# Side-chain swaps in an antibody Fv against the ifb-1 LTD domain

The target is the LTD domain of the Caenorhabditis elegans intermediate filament protein ifb-1.

Target sequence: TKTTFQRSAKGNVTISECDPNGKFIKLENSHRNKDENVGEHKIRRKLDGRREIVYSIPANVVIKPGKNLTIYARDQGGINNPPESLVFDGENTWGIGANVVTSLVNKDGEERATHTQKT

Starting Fv, numbered sequentially along each chain: VH: QVQLVQSGAEVKKPGSSVKVSCKASGYSFYLFSTHWVRQAPGQGLEWIGVIDPLFELDAYNQKFKGRATITADKSTSTAYMELSSLRSEDTAVYYCARLTLSVNSSDVTFHVWGQGTLVTVSS VL: QIQLTQSPSSLSASVGDRVTITCSASSSIDDLYWYQQKPGKAPKAWIYKASNLFSGVPSRFSGSGSGTDYTLTISSLQPEDFATYYCQQDDDEPDTFGGGTKVEIK

The structures here are modeled rather than measured, so read every effect on binding as a prediction.

## VH S33E

VH S33, in CDR-H1, hydrogen-bonds to target K46 and E52. What happens with glutamate in its place?

Prediction: The mutant is predicted to bind far worse, with no reliable placement on the target. A longer, acidic side chain may crowd the site and repel target E52.

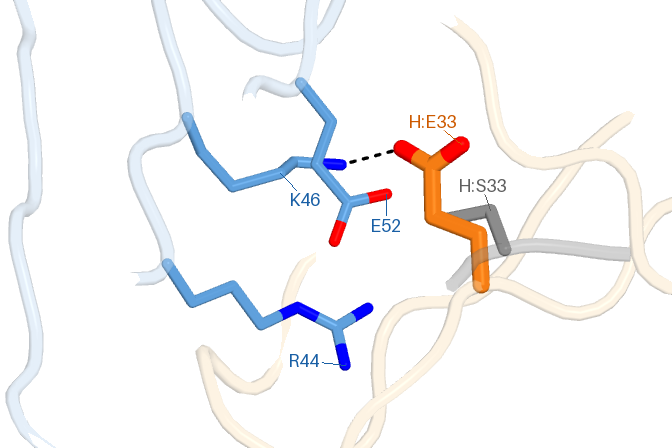
VH S33E near target R44, K46 and E52, with the old side chain gray, the new one orange and target residues blue. In every panel, a dashed line is a polar contact in that particular model; a bond that most other predictions lack is treated as absent in the text.

## VH V103Y

In CDR-H3, VH V103 only grazes target V54, F88 and G90. How does tyrosine compare?

Prediction: Predicted affinity is about the same. Tyrosine lies against target I53, F88, G90 and E91 and adds hydrogen bonds, but losses elsewhere, including VH N104 against target Y55, may offset this.

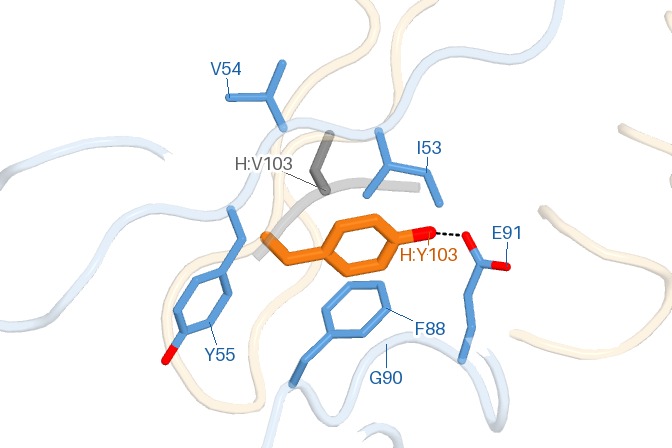
VH V103Y with target I53, F88, G90 and E91.

## VH N104V

VH N104, in CDR-H3, rests against target Y55. What does valine do here?

Prediction: The calculation strongly disfavors it and finds no convincing bound arrangement. Branched valine may not support the loop shape that asparagine allows.

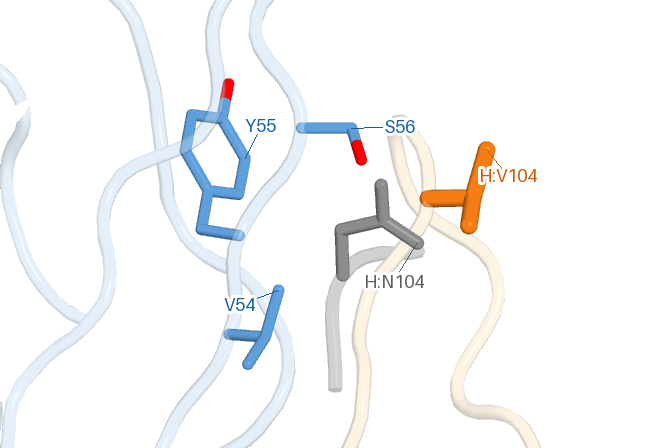
VH N104V with target V54, Y55 and S56.

## VL E93S

VL E93, in CDR-L3, forms a salt bridge with target R50. What follows a swap to serine?

Prediction: The predicted effect is probably negative. Serine makes no lasting contact and the Fv sits differently, suggesting that the charge pair helps position it.

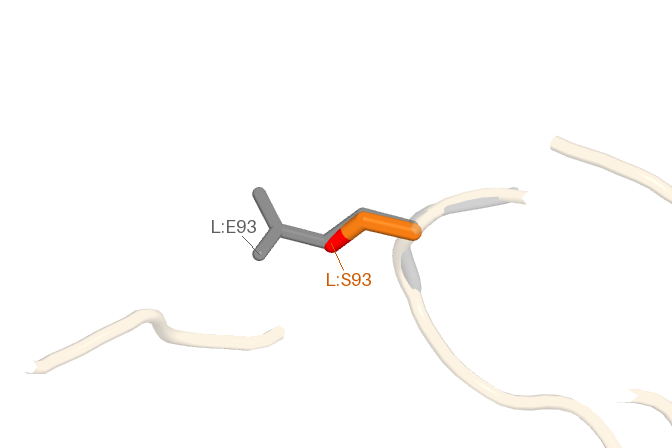
VL E93S, with the old binder overlaid on the new pose.

## VL D91Y

VL D91, also in CDR-L3, just brushes target R50. Does tyrosine change anything?

Prediction: The mutant is predicted to bind about as well as the parent sequence. Tyrosine hardly reaches target R50 either, so this side chain seems peripheral.

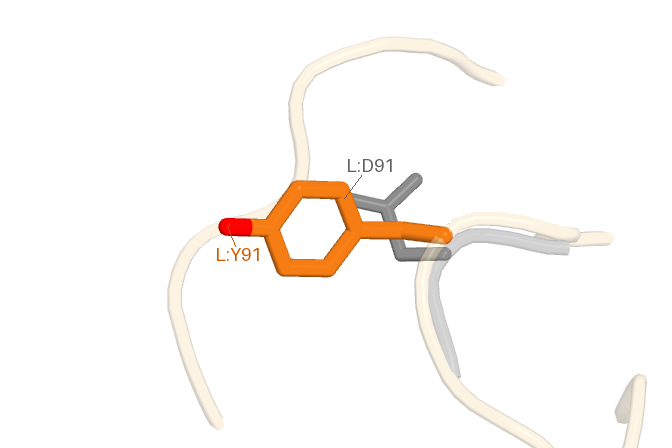
VL D91Y, with no target residue close enough to draw.

## VH L31M

In CDR-H1, VH L31 lies against target K42, R44 and V105, with a backbone hydrogen bond to R44. How does methionine fare?

Prediction: The swap is computed to be roughly neutral. Methionine loses the hydrogen bond but covers the same residues, and that similar nonpolar packing may suffice.

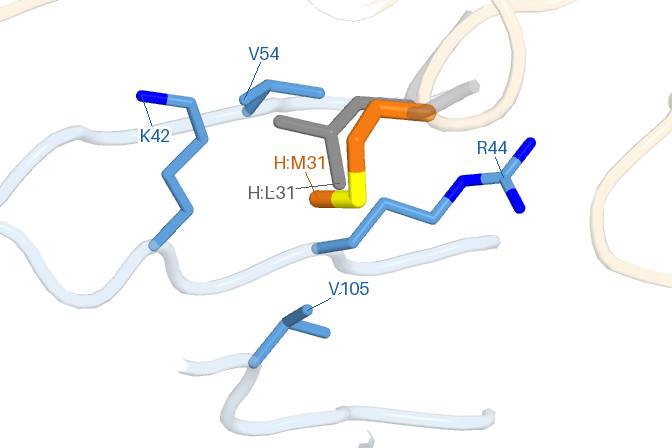
VH L31M with target K42, R44, V54 and V105.

## VH S102F

VH S102, in CDR-H3, contacts target I53, hydrogen-bonds to target E91 and pairs its backbone with target V54. What if it becomes phenylalanine?

Prediction: Predicted affinity is higher, and this mutant replaces the starting design as the parent sequence. The ring settles on target V54 and S56, while VH L101 now forms backbone hydrogen bonds with target E52 and V54. The rearranged loop probably fits this target strand more snugly.

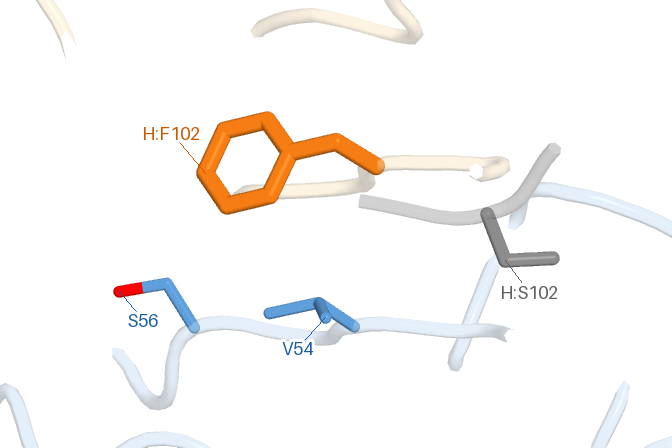
VH S102F with target V54 and S56, the old binder overlaid on the new pose.

## VH L31D

VH L31 now touches target K42 and V105 and retains its backbone bond to target R44. How does aspartate do beside these basic residues?

Prediction: The swap is computed to be highly unfavorable, leaving no well-defined complex. Their charged tips may matter less here than their hydrocarbon stems, which offer a nonpolar surface alongside target V105.

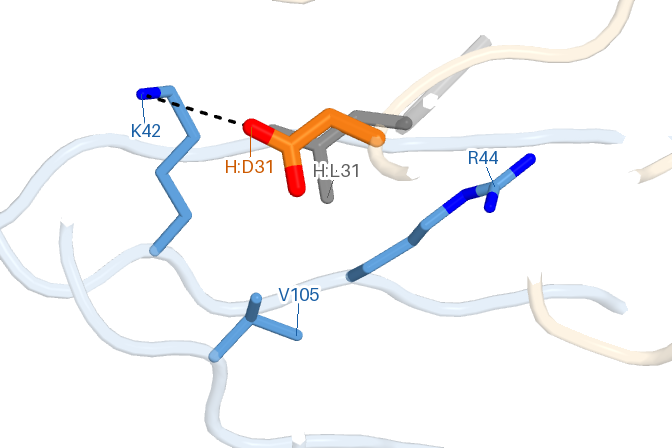
VH L31D with target K42, R44 and V105.

## VH S33K

VH S33 still hydrogen-bonds to target K46 and E52. What does lysine bring?

Prediction: Predicted affinity is far lower, and the Fv's placement is uncertain. With both charges disfavored, the site probably needs something small and neutral.

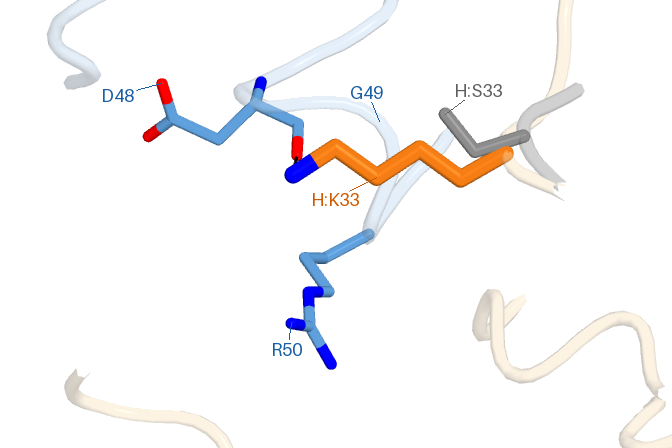
VH S33K with target D48, G49 and R50, the old binder overlaid on the new pose.

## VH L31E

VH L31 sits against target K42 and V105, its backbone bonded to target R44. What is the effect of glutamate?

Prediction: The predicted effect is strongly negative. Glutamate does form a salt bridge with target R44, but the Fv shifts, separating VH Y30 from target G109 and VH F32 from target V54. The new charge pair apparently cannot repay the lost packing.

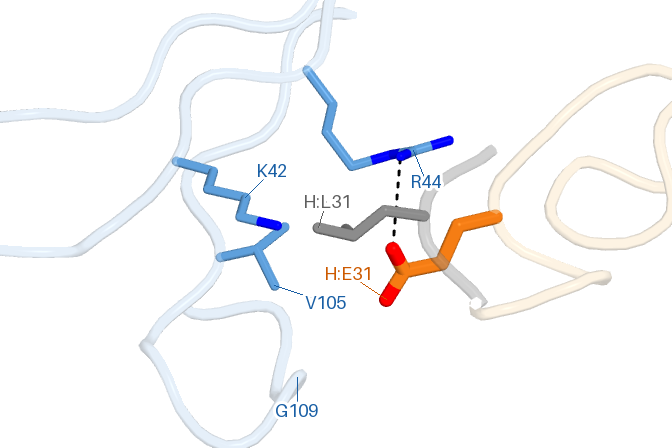
VH L31E with target K42, R44, V105 and G109.

## VH L31V

What if the same VH L31, touching target K42, R44 and V105, shortens to valine?

Prediction: The calculation favors this swap, which joins VH S102F in the parent sequence. Valine keeps the backbone bond to target R44 and meets target V54, while framework residue VL Y48 reaches target G90. A compact nonpolar group may let the Fv seat more closely.

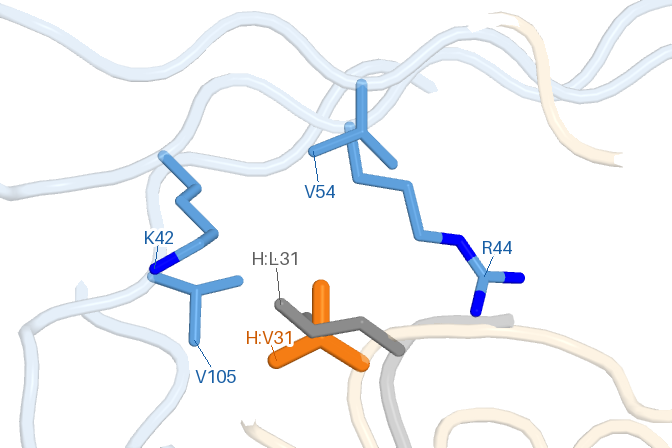
VH L31V with target K42, R44, V54 and V105.

## VL D90Y

VL D90, in CDR-L3, hydrogen-bonds through its backbone to target R50. How does tyrosine behave there?

Prediction: This mutant is predicted to bind worse. Tyrosine only skims target R50, which also loses its contacts with VL D92 and E93. The ring likely disturbs the loop that holds this arginine.

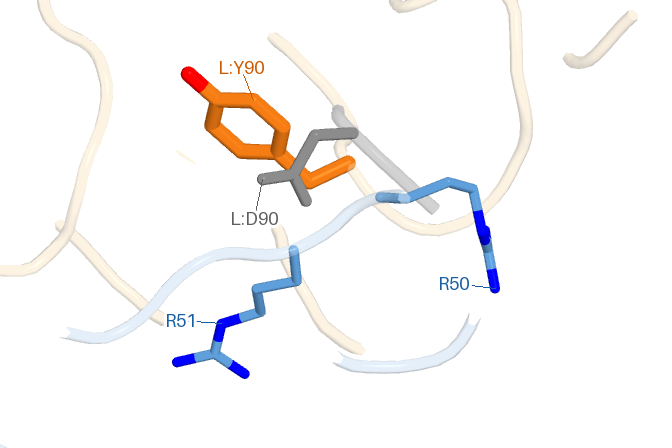
VL D90Y with target R50 and R51.

## VH S105M

VH S105, in CDR-H3, now has only glancing contact with target Y55, S56 and P58. What does the longer methionine do?

Prediction: Predicted affinity is essentially unchanged, and the swap is not kept. Methionine reaches target P58 and N80, but this extra packing seems to count for little.

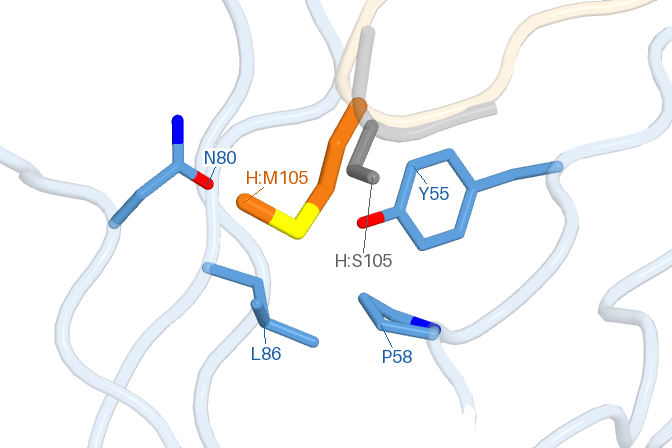
VH S105M with target Y55, P58, N80 and L86.

## VH T100K

In CDR-H3, VH T100 hydrogen-bonds to target E52 and nestles against E52, I53 and V54 on that strand. What happens with lysine?

Prediction: The mutant is predicted to bind much worse, and no dependable binding mode emerges. Lysine could attract target E52 but is probably too long for this spot.

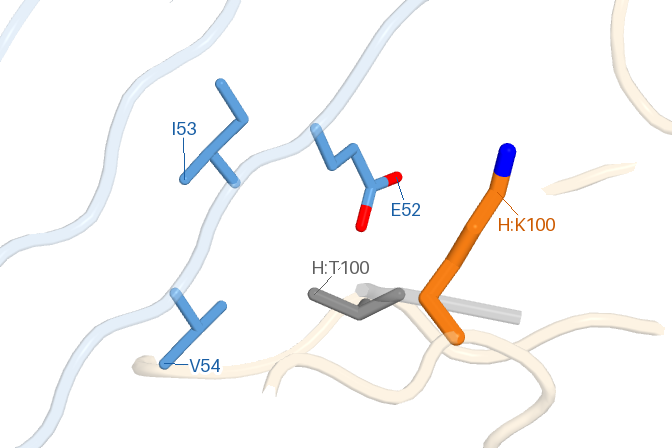
VH T100K with target E52, I53 and V54.

## VH S33K alongside VH L31V

With VH V31 in place, VH S33 keeps its hydrogen bonds to target K46 and E52. How does lysine fare in this setting?

Prediction: It is again strongly disfavored by the calculation. Lysine touches target E52 but sits near the positive target K46, which loses its salt bridge to VH D52. Crowding and repulsion plausibly both contribute.

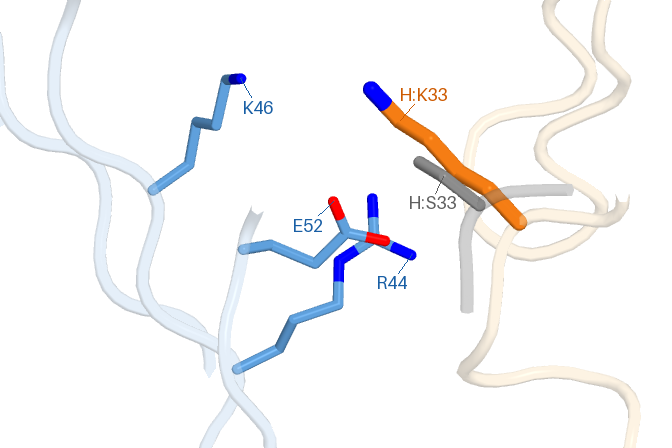
VH S33K with target R44, K46 and E52.

## VH F32Y

VH F32, in CDR-H1, leans on target V54. Does tyrosine's added hydroxyl matter?

Prediction: The swap is computed to be very unfavorable. The ring still meets target V54, but VH T100 loses its packing against target I53 and V54, and VH L101 its backbone bond to target E52. The hydroxyl may push CDR-H3 out of position.

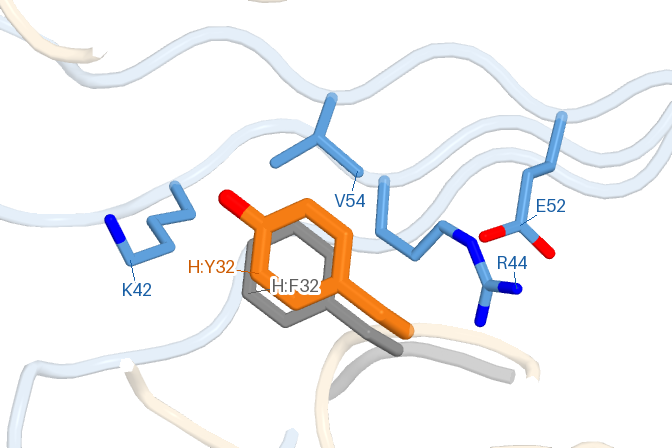
VH F32Y with target K42, R44, E52 and V54.

## VH Y30T

VH Y30, in CDR-H1, lies on target loop residues D108 and G109 and hydrogen-bonds to their backbone. What comes of a swap to threonine?

Prediction: The predicted effect is positive, and the swap enters the parent sequence. Threonine scarcely contacts target R44 and G109, while VH V31 gains packing against target K42. Less bulk may help that neighbor settle, though the contacts do not clearly explain the gain.

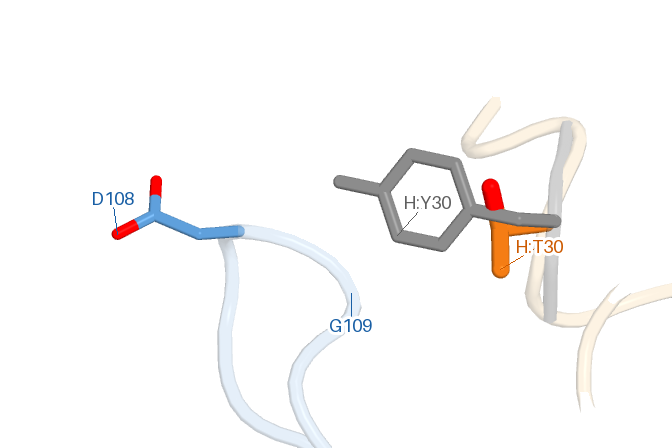
VH Y30T with target D108 and G109.

## VL E93Y

VL E93 now both rests on target R50 and forms a salt bridge with it. How does tyrosine compare?

Prediction: Predicted affinity is lower. Tyrosine keeps the packing without the charge pair, and target R50 also loses its bonds to VL D90 and D95. As with serine, the missing negative charge is the likely cause.

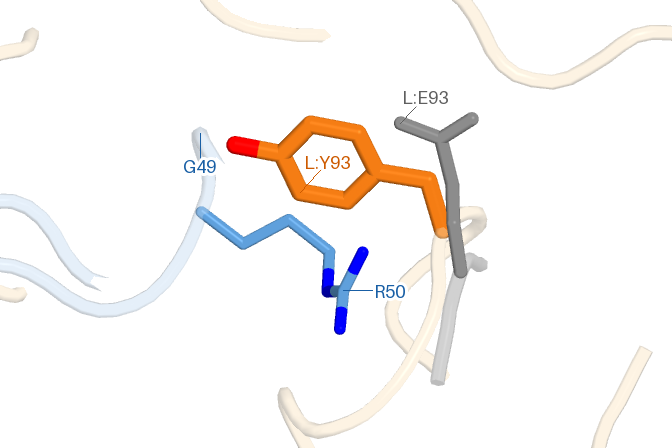
VL E93Y with target G49 and R50.

## What does this target want from a binder?

The best design carries VH Y30T, L31V and S102F. It is predicted to bind far better than the starting Fv, with a confidently modeled interface.

Final sequence: VH: QVQLVQSGAEVKKPGSSVKVSCKASGYSFTVFSTHWVRQAPGQGLEWIGVIDPLFELDAYNQKFKGRATITADKSTSTAYMELSSLRSEDTAVYYCARLTLFVNSSDVTFHVWGQGTLVTVSS VL: QIQLTQSPSSLSASVGDRVTITCSASSSIDDLYWYQQKPGKAPKAWIYKASNLFSGVPSRFSGSGSGTDYTLTISSLQPEDFATYYCQQDDDEPDTFGGGTKVEIK

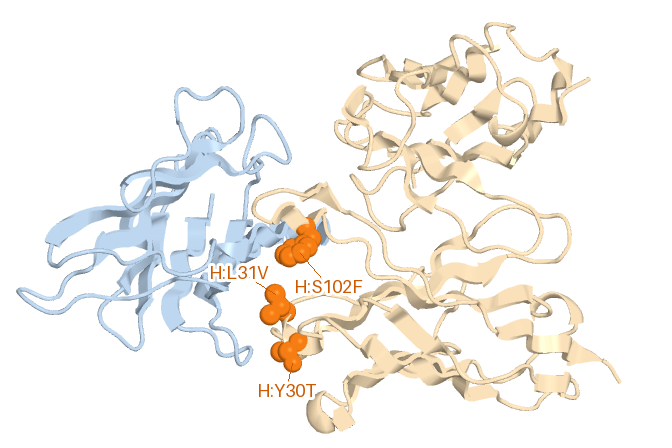
The final complex, with the target pale blue, the binder pale orange and the side chains changed from the start as orange spheres.

The predictions favor a CDR-H3 that runs along the target strand from E52 to S56, with VH L101 and V103 pairing backbone to backbone. In that loop they prefer a short, hydrogen-bonding threonine at VH 100, an aromatic ring at VH 102, and asparagine over valine at VH 104.

In CDR-H1 they favor threonine over tyrosine at VH 30, a compact nonpolar residue at VH 31, phenylalanine at VH 32, and a small, neutral serine at VH 33 between target K46 and E52. In CDR-H2, VH D52, L54 and F55 engage target R44 and K46, though no swap tests them. CDR-L3 is computed to do best keeping VL D90 and E93, which hold target R50 together with VL D95.

The calculations disfavor acids at VH 31, long charged residues at VH 33, lysine at VH 100, tyrosine at VH 32 or VL 90, and loss of the charge at VL 93. Extra contacts alone, as from larger side chains at VH 103 or 105, bring no predicted gain.